# Fitting an antibody to a helix-turn-helix protein

The target was a helix-turn-helix protein from Betaproteobacteria, possibly one domain of a longer chain. The site in question took in its amino-terminal helices, the loop between them and a short stretch farther along the sequence.

Target sequence: MTPLRIARKQKNLTQKALAQVVGVSQAHISMVESGSERASAQLAEKLVEVIGRKLITEEQVLYPERYQND

The binder was an antibody Fv, which began as: VH: EVQLVESGGGLVQPGGSLRLSCAASGFTFSDYDMNWVRQAPGKGLEWVSYITDSGLIIYYADSVKGRFTISRDNAKNSLYLQMNSLRAEDTAVYYCARFQPVSVGGTKYSVMAYWGQGTLVTVSS VL: DIVMTQSPLSLPVTPGEPASISCRSSQSLLESDGDNMLDWYLQKPGQSPQLLIYLASNRASGVPDRFSGSGSGTDFTLKISRVEAEDVGVYYCMQNYELYTFGQGTRLEIK

Predicted structure:
């Protein structure tokens, strides 16, 4: 489970709602959240602003693989 | 101790306006997302509106969109609901409720664990 | 829109006996991670609602173990193994899959 997905769910946000606020497609949020695509630095900054730095950092959005257990 | 105290309810005519307040204490208000939930007399619960801790994301139930405005003032530890174009069906006790983060197997989820006592709004001629 | 339907709407129970409340949703509440986005609340007479169960089966802090939740997808159940007098009130399920919708409530009464 990626940090972005955890932070989004803690805010009770759907992928569609988050996508609408940050100005991208729901499919793009889904792919970034799953790790299938890497967010741009600009998208990562906007996601952190919307969700809050207490819940997620830009590094966690950009490099979710660094936050895997084990 | 977490406390939420609603105020501002009263009797208002159809088409009128009313502003509800929810005063928060016993926690860092700016860290928590907030909800309004209402209950018509003798009826069930109905979710009304949600606002994130920063105020950047807001949702409304379809029944109140365009008429109600949720807001917060984190410096004053206060949540508000501006109700315009009130209708008889808006008659209810209005509760503010704080989300509480919980964890299940590393997954975080938010629940409405803390509720105020409610304030009664009556919309009647 | 997700519609939440509870049954029964009224549930008279003899103290010490079990009780079971059903909640059904018009759409699956199962998230892609395996979590069921369903919570249960109790509103005791004259009180604000209180959380009982979250994510279908997890008891909230301070909730006695006689309360249990189960189910998945569209069908959910709240069980009370032995009803006590303080359990009187209205029980609501609530979906948290897409915004928030409460069921119509089940009034539990002592007969």
């Amino acid at each position: 489970m990626t940090p972005l997905r955890i932070a989004r769910k803690q805010k009770n946000l759907t992928q569609k709602a988050l996508a609408q606020v940050v100005g991208v497609s729901q499919a793009h949020i889904s792919m970034v959240e799953s790790g299938s695509e890497r967010a741009s630095a600009q998208l990562a900054e906007k996601l952190v602003e919307v969700i809050g730095r207490k819940l997620i950092t830009e590094e966690q959005v950009l490099y979710p693989e660094r936050y895997q257990n084990d | 101790e977490v406390q939420l105290v609603e105020s501002g309810g009263g009797l208002v005519q159809p088409g009128g306006s009313l502003r509800l307040s929810c005063a928060a204490s016993g926690f860092t208000f700016s860290d928590y997302d907030m909800n309004w939930v209402r209950q018509a007399p003798g009826k069930g619960l109905e979710w009304v509106s949600y606002i994130t801790d920063s105020g950047l994301i807001i949702y409304y139930a379809d029944s109140v969109k365009g008429r109600f405005t949720i807001s917060r003032d984190n410096a004053k530890n206060s949540l508000y609901l501006q109700m315009n174009s009130l209708r008889a069906e808006d008659t209810a006790v209005y509760y503010c409720a704080r989300f509480q983060p919980v964890s299940v197997g590393g997954t975080k989820y938010s629940v409405m664990a803390y509720w105020g006592q409610g304030t009664l709004v009556t919309v009647s001629s | 829109d997700i519609v939440m339907t509870q049954s029964p709407l009224s549930l008279p129970v003899t103290p010490g006996e079990p009780a079971s409340i059903s909640c059904r949703s018009s759409q699956s509440l199962l998230e892609s991670d395996g979590d069921n986005m369903l919570d249960w609340y109790l509103q005791k007479p004259g009180q604000s609602p209180q959380l009982l169960i979250y994510l279908a089966s997890n008891r909230a802090s301070g909730v006695p173990d006689r309360f249990s939740g189960s189910g998945s997808g569209t069908d959910f159940t709240l069980k009370i193994s032995r009803v006590e007098a303080e359990d009187v009130g209205v029980y609501y399920c609530m979906q948290n899959y897409e915004l928030y919708t409460f069921g119509q409530g089940t009034r539990l009464e002592i007969k």

The prefixes H: and L: mark the antibody's heavy and light chains, and residues without a prefix belong to the target. Numbering is sequential along each chain. Every structure and binding outcome described here was computed, not measured.

Each design was made from the template, meaning the best design up to that point, and compared with it. The first template was the starting antibody, which had no reliably predicted position on the target and therefore no assignable contacts.

## The CDR-H2, CDR-H3 and CDR-L1 loops

The first design put tyrosine in place of H:Asp53 in CDR-H2. It was predicted to bind more weakly and was set aside. A small acid had become a large, neutral aromatic residue, but with the complex still uncertain, no contact could explain the loss.

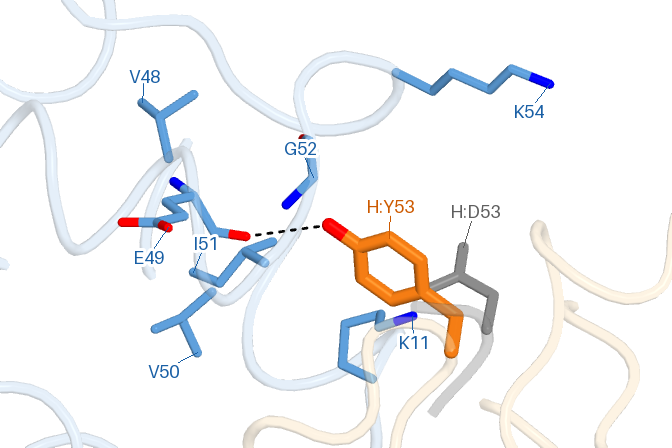
Tyrosine (orange) in place of H:Asp53 (gray), with target residues in blue, including Lys11, Glu49, Val50 and Lys54. Dashes in these pictures mark polar contacts in a single prediction; only those that persist from model to model count as bonds in the text.

Glutamate in place of H:Ser110 added length and negative charge to CDR-H3. Predicted binding weakened here too, and serine stayed. The antibody's placement remained doubtful, leaving the cause unknown.

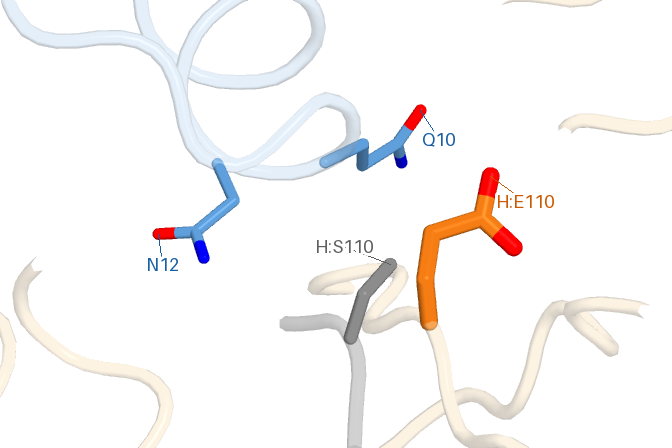
Glutamate in place of H:Ser110, with target residues Gln10 and Asn12.

Methionine in place of H:Leu56 exchanged one hydrophobic side chain in CDR-H2 for a more flexible one. This design was predicted to bind about as well as the template. It had no dependable pose either and was not kept.

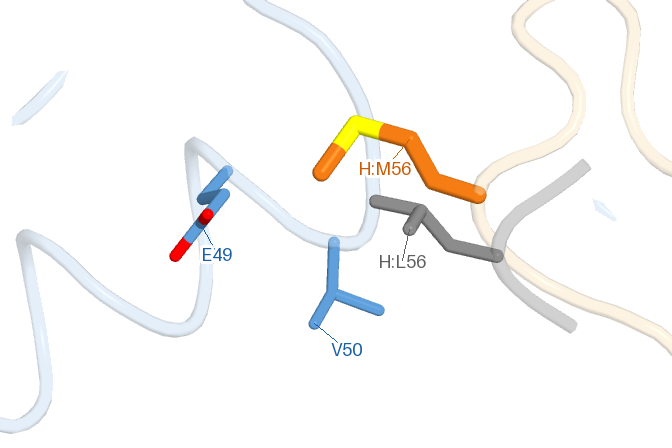
Methionine in place of H:Leu56, with target residues Glu49 and Val50.

The next design carried glutamine in place of H:Thr107, lengthening a polar side chain in CDR-H3. Predicted binding was essentially unchanged and the interface still undefined, so threonine remained.

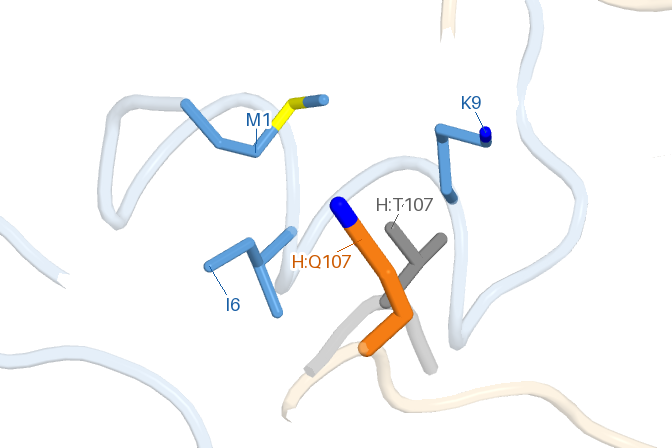
Glutamine in place of H:Thr107, with target residues Met1, Ile6 and Lys9.

Two mutations then came together: glutamate in place of H:Leu56, and methionine in place of L:Glu31 in CDR-L1. The pair was predicted to bind more weakly and was dropped. One loop had gained a charge and the other had lost one, but neither change was isolated, and there were no trustworthy contacts to consult.

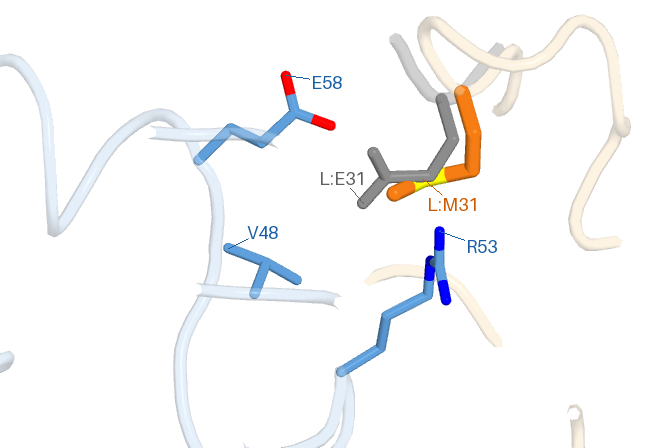
Methionine in place of L:Glu31, with the old binder laid onto the new pose and target residues Val48, Arg53 and Glu58 shown.

Leucine in place of H:Ile57 moved a side-chain branch in CDR-H2 without altering size or charge. The design was predicted to bind more tightly and became the template. The antibody now took up a defined position, with H:Leu57 resting against Val50. Leucine branches farther from the backbone than isoleucine, which may have suited this hydrophobic surface.

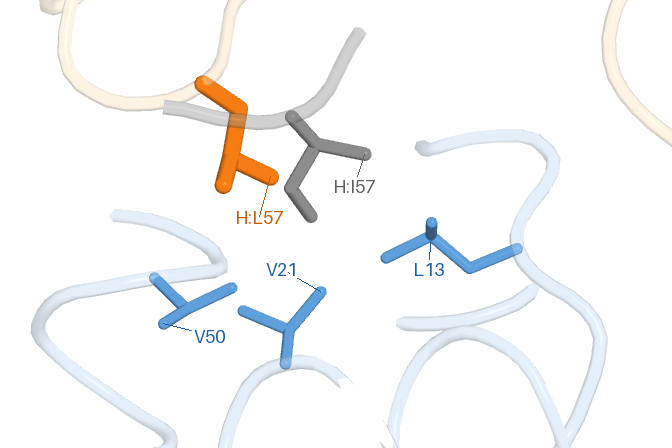
Leucine in place of H:Ile57, with target residues Leu13, Val21 and Val50.

## The end of the target's first helix

In the new template, H:Asp53 formed a salt bridge with Lys11. When tyrosine in place of H:Asp53 was tried in this setting, the antibody was predicted to bind far more weakly and could no longer be placed with confidence. The likely reason was that tyrosine could not balance the lysine's charge, although its bulk may also have mattered. Aspartate was retained.

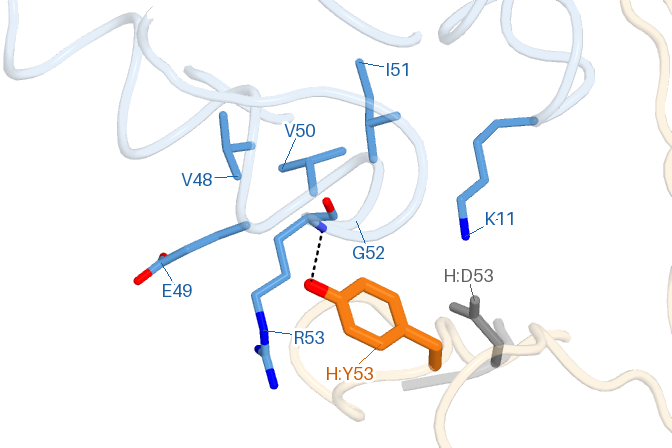
Tyrosine in place of H:Asp53, with target residues Lys11 and Val48 through Arg53.

Glutamate in place of L:Asp35 altered a CDR-L1 residue that made a salt bridge with Lys9. Much weaker binding was predicted, the pose became uncertain, and the mutation was discarded. Both side chains are acidic and differ by only a methylene group, so the pairing with Lys9 probably depended on reach and geometry as well as charge.

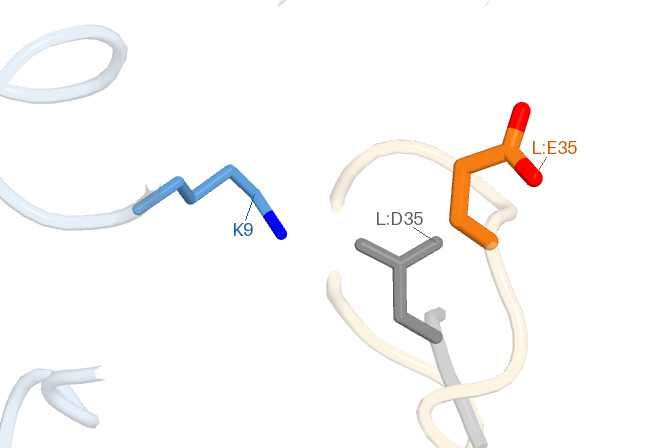
Glutamate in place of L:Asp35, with target residue Lys9.

Next came methionine in place of H:Pro101, a CDR-H3 residue that lay against Gln10. This design was predicted to bind more weakly and was not kept. No reliable contacts remained to examine. Proline restricts the backbone, and it may have held the loop in a shape that fitted the end of the helix.

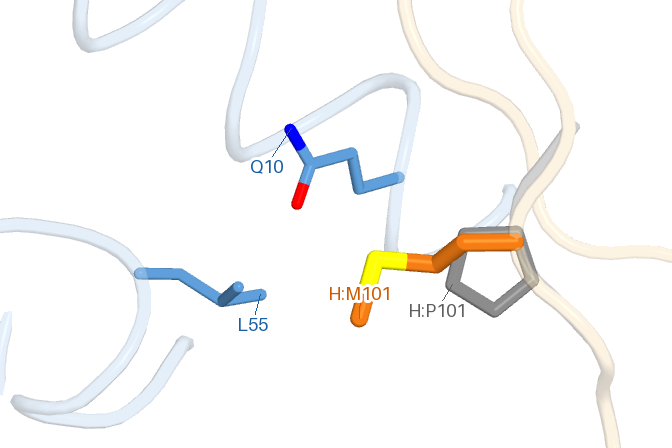
Methionine in place of H:Pro101, with target residues Gln10 and Leu55.

L:Glu31 formed a salt bridge with Arg8 and also touched Thr14. With leucine in place of L:Glu31, the antibody was predicted to bind far more weakly, and its position was again unresolved. Leucine is similar in size but uncharged, which suggested that this basic part of the target called for an acid. Glutamate stayed.

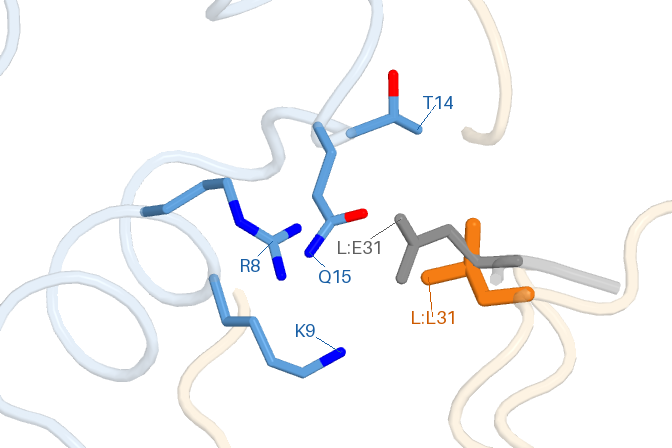
Leucine in place of L:Glu31, with the variant laid onto the earlier design's pose and target residues Arg8, Lys9, Thr14 and Gln15 shown.

## The surface from Glu49 to Lys54

Isoleucine in place of H:Leu56 reshaped a side chain that sat against Glu49. Tighter binding was predicted, and this design, carrying both H:Ile56 and H:Leu57, became the template. Isoleucine kept the Glu49 contact, while H:Leu57 now also reached Val21 and L:Asn96 met Asn12. Since the new contacts arose elsewhere, the benefit may have come from a small adjustment in how the antibody was seated.

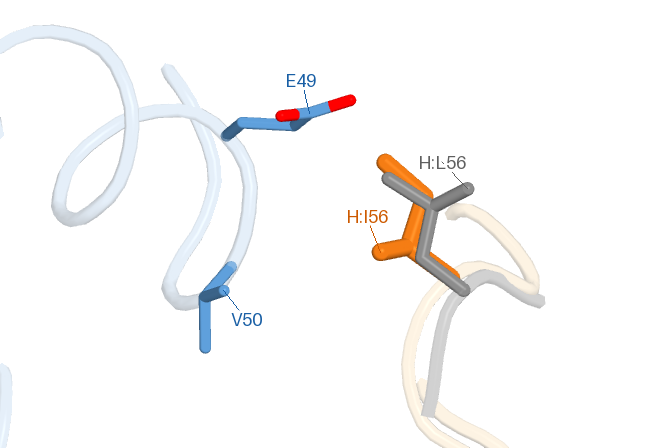
Isoleucine in place of H:Leu56, with target residues Glu49 and Val50.

Tyrosine in place of H:Asp53 was tried on this template as well, where the aspartate still paired with Lys11. The design was predicted to bind far more weakly, lacked a credible pose and was rejected. The changes nearby in CDR-H2 had apparently not made the salt bridge dispensable.

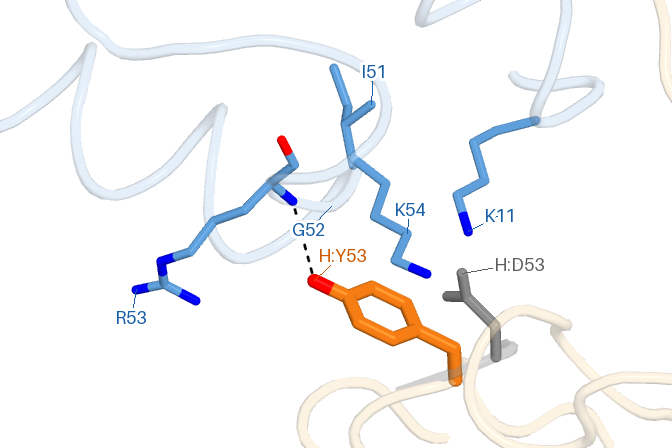
Tyrosine in place of H:Asp53, with target residues Lys11 and Ile51 through Lys54.

In CDR-H1, tryptophan in place of H:Asp31 changed the salt-bridge partner of Lys54. The antibody was predicted to bind more weakly, so aspartate stayed. Tryptophan lay against the lysine, but the hydrogen bond from the H:Ser30 backbone to Lys54 disappeared. Farther away, L:Glu31 gained a salt bridge with Lys9 and lost contact with Thr14. Aromatic packing seemed a poor exchange for the polar interactions around Lys54.

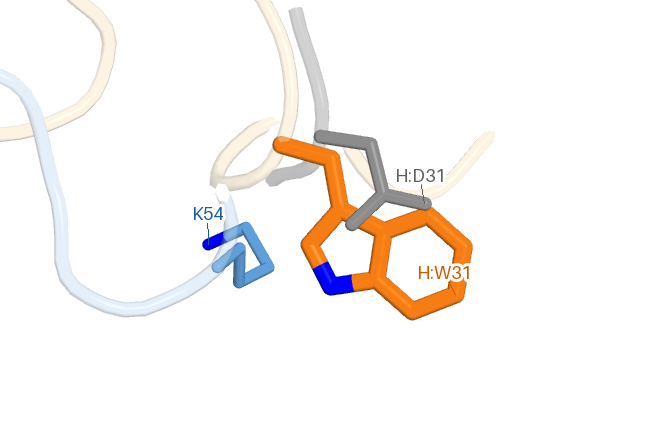
Tryptophan in place of H:Asp31, with target residue Lys54.

## Around Leu13, Val21 and Val50

The next design combined phenylalanine in place of H:Tyr59 in CDR-H2 with isoleucine in place of L:Ser32 in CDR-L1. The tyrosine had only grazed Leu13 and Val21, and the serine had scarcely reached Gln15. This design was predicted to bind far more tightly, and both mutations entered the template.

H:Phe59 now packed against Leu13 and Val21, whereas L:Ile32 merely brushed Arg5 and Gln15. L:Glu31 left Arg8 and Thr14 for a salt bridge with Lys9, L:Asp33 met Met1, and L:Tyr100 formed a hydrogen bond with Asn12 as H:Tyr109 lost contact with that residue. Removing the tyrosine hydroxyl plausibly let the ring settle onto the hydrophobic patch, but neither mutation was tested alone, so the gain could be credited only to the pair.

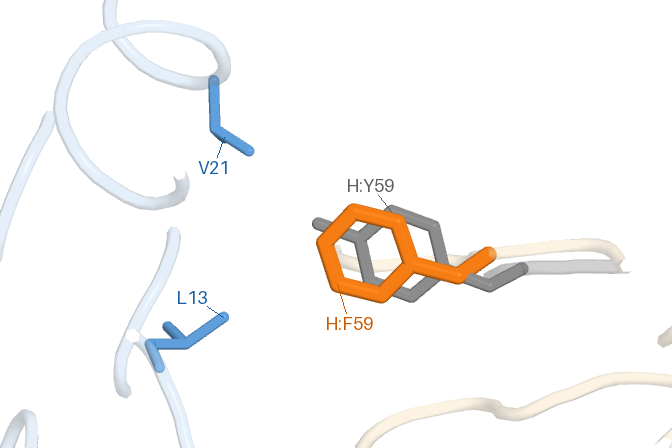
Phenylalanine in place of H:Tyr59, with target residues Leu13 and Val21.

Valine in place of H:Ile56 was then combined with glutamate in place of H:Pro101. The old residues had rested on Glu49 and Gln10, respectively. Far weaker binding was predicted, and neither mutation was kept. Valine still touched Glu49, glutamate formed a hydrogen bond with Gln10, and L:Glu31 regained its salt bridge with Arg8, but H:Leu57 came away from Val50. Lost hydrophobic packing or a looser CDR-H3 may have outweighed the new polar contacts. The latter would agree with the earlier replacement of this proline, although the two mutations' effects could not be separated.

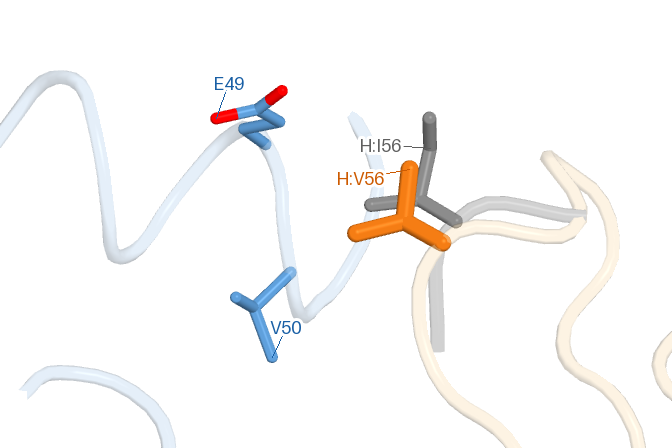
Valine in place of H:Ile56, with target residues Glu49 and Val50.

Leucine in place of L:Tyr97 removed a CDR-L3 ring that made only glancing contact with Thr14. Predicted binding hardly moved, and the template kept its tyrosine. Leucine touched Thr14 just as lightly, and H:Thr52 drew against Lys11 without evident benefit. So marginal a contact probably had little need of an aromatic ring.

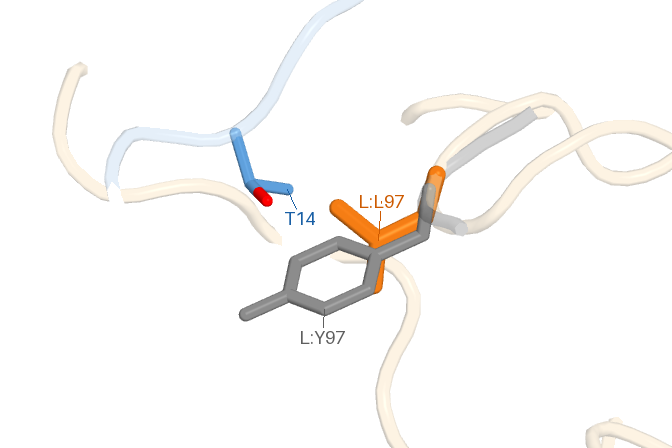
Leucine in place of L:Tyr97, with target residue Thr14.

Serine in place of H:Thr52 took a methyl group from a CDR-H2 residue that lightly touched Lys11 and Val50. The design was predicted to bind more tightly and became the template. Serine retained only the faint contact with Lys11, so the contacts did not explain the gain. One possibility was that the smaller side chain left its neighbors more room.

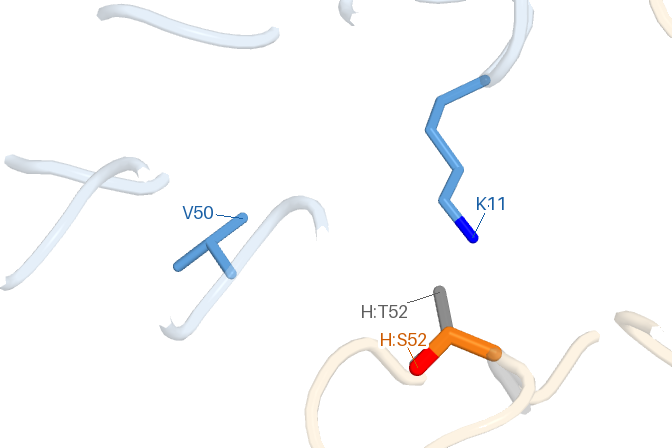
Serine in place of H:Thr52, with target residues Lys11 and Val50.

## The whole interface

That design was the best overall. It carried H:Ser52, H:Ile56, H:Leu57, H:Phe59 and L:Ile32, had a confidently modelled interface, and was predicted to bind far more tightly than the starting antibody.

Final sequence: VH: EVQLVESGGGLVQPGGSLRLSCAASGFTFSDYDMNWVRQAPGKGLEWVSYISDSGILIFYADSVKGRFTISRDNAKNSLYLQMNSLRAEDTAVYYCARFQPVSVGGTKYSVMAYWGQGTLVTVSS VL: DIVMTQSPLSLPVTPGEPASISCRSSQSLLEIDGDNMLDWYLQKPGQSPQLLIYLASNRASGVPDRFSGSGSGTDFTLKISRVEAEDVGVYYCMQNYELYTFGQGTRLEIK

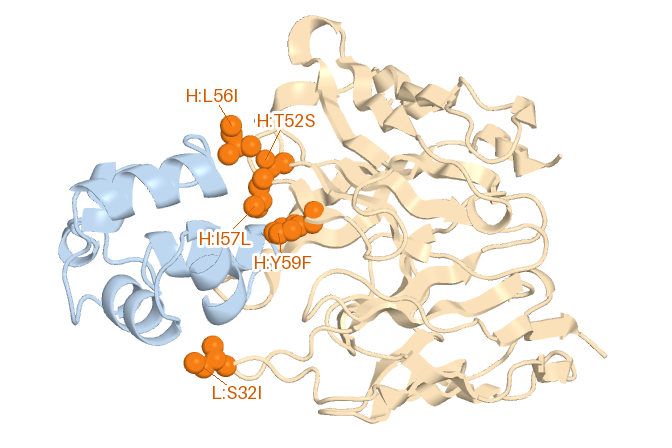
The final complex, with the target in pale blue, the binder in pale orange and the side chains that differ from the start as orange spheres.

The predictions favored acidic side chains opposite the target's basic ones. H:Asp33 and H:Asp53 paired with Lys11, and H:Asp31 with Lys54. L:Glu31, L:Asp33 and L:Asp35 gathered around Lys9, with L:Asp33 also reaching Arg5. CDR-H3 lay along Lys9, Gln10 and Asn12, with H:Pro101 against Gln10 and hydrogen bonds from H:Lys108, H:Tyr109 and H:Ser110, several involving backbone atoms. L:Tyr100 added a hydrogen bond to Asn12.

Beside this polar network, the predictions favored closely fitting hydrophobic residues in CDR-H2: H:Ile56 against Glu49, H:Leu57 on Val21 and Val50, and H:Phe59 on Leu13 and Val21, with the small H:Ser52 nearby. The phenylalanine was supported only in combination with L:Ile32, which rested on Gln15 in the final model.

The changes to avoid, on these predictions, were replacing a salt-bridging acid with an aromatic or aliphatic residue, lengthening L:Asp35 even with its charge intact, and giving up H:Pro101. Predicted binding was tightest when the acids and the proline were preserved and the uncharged side chains around them were modestly reshaped.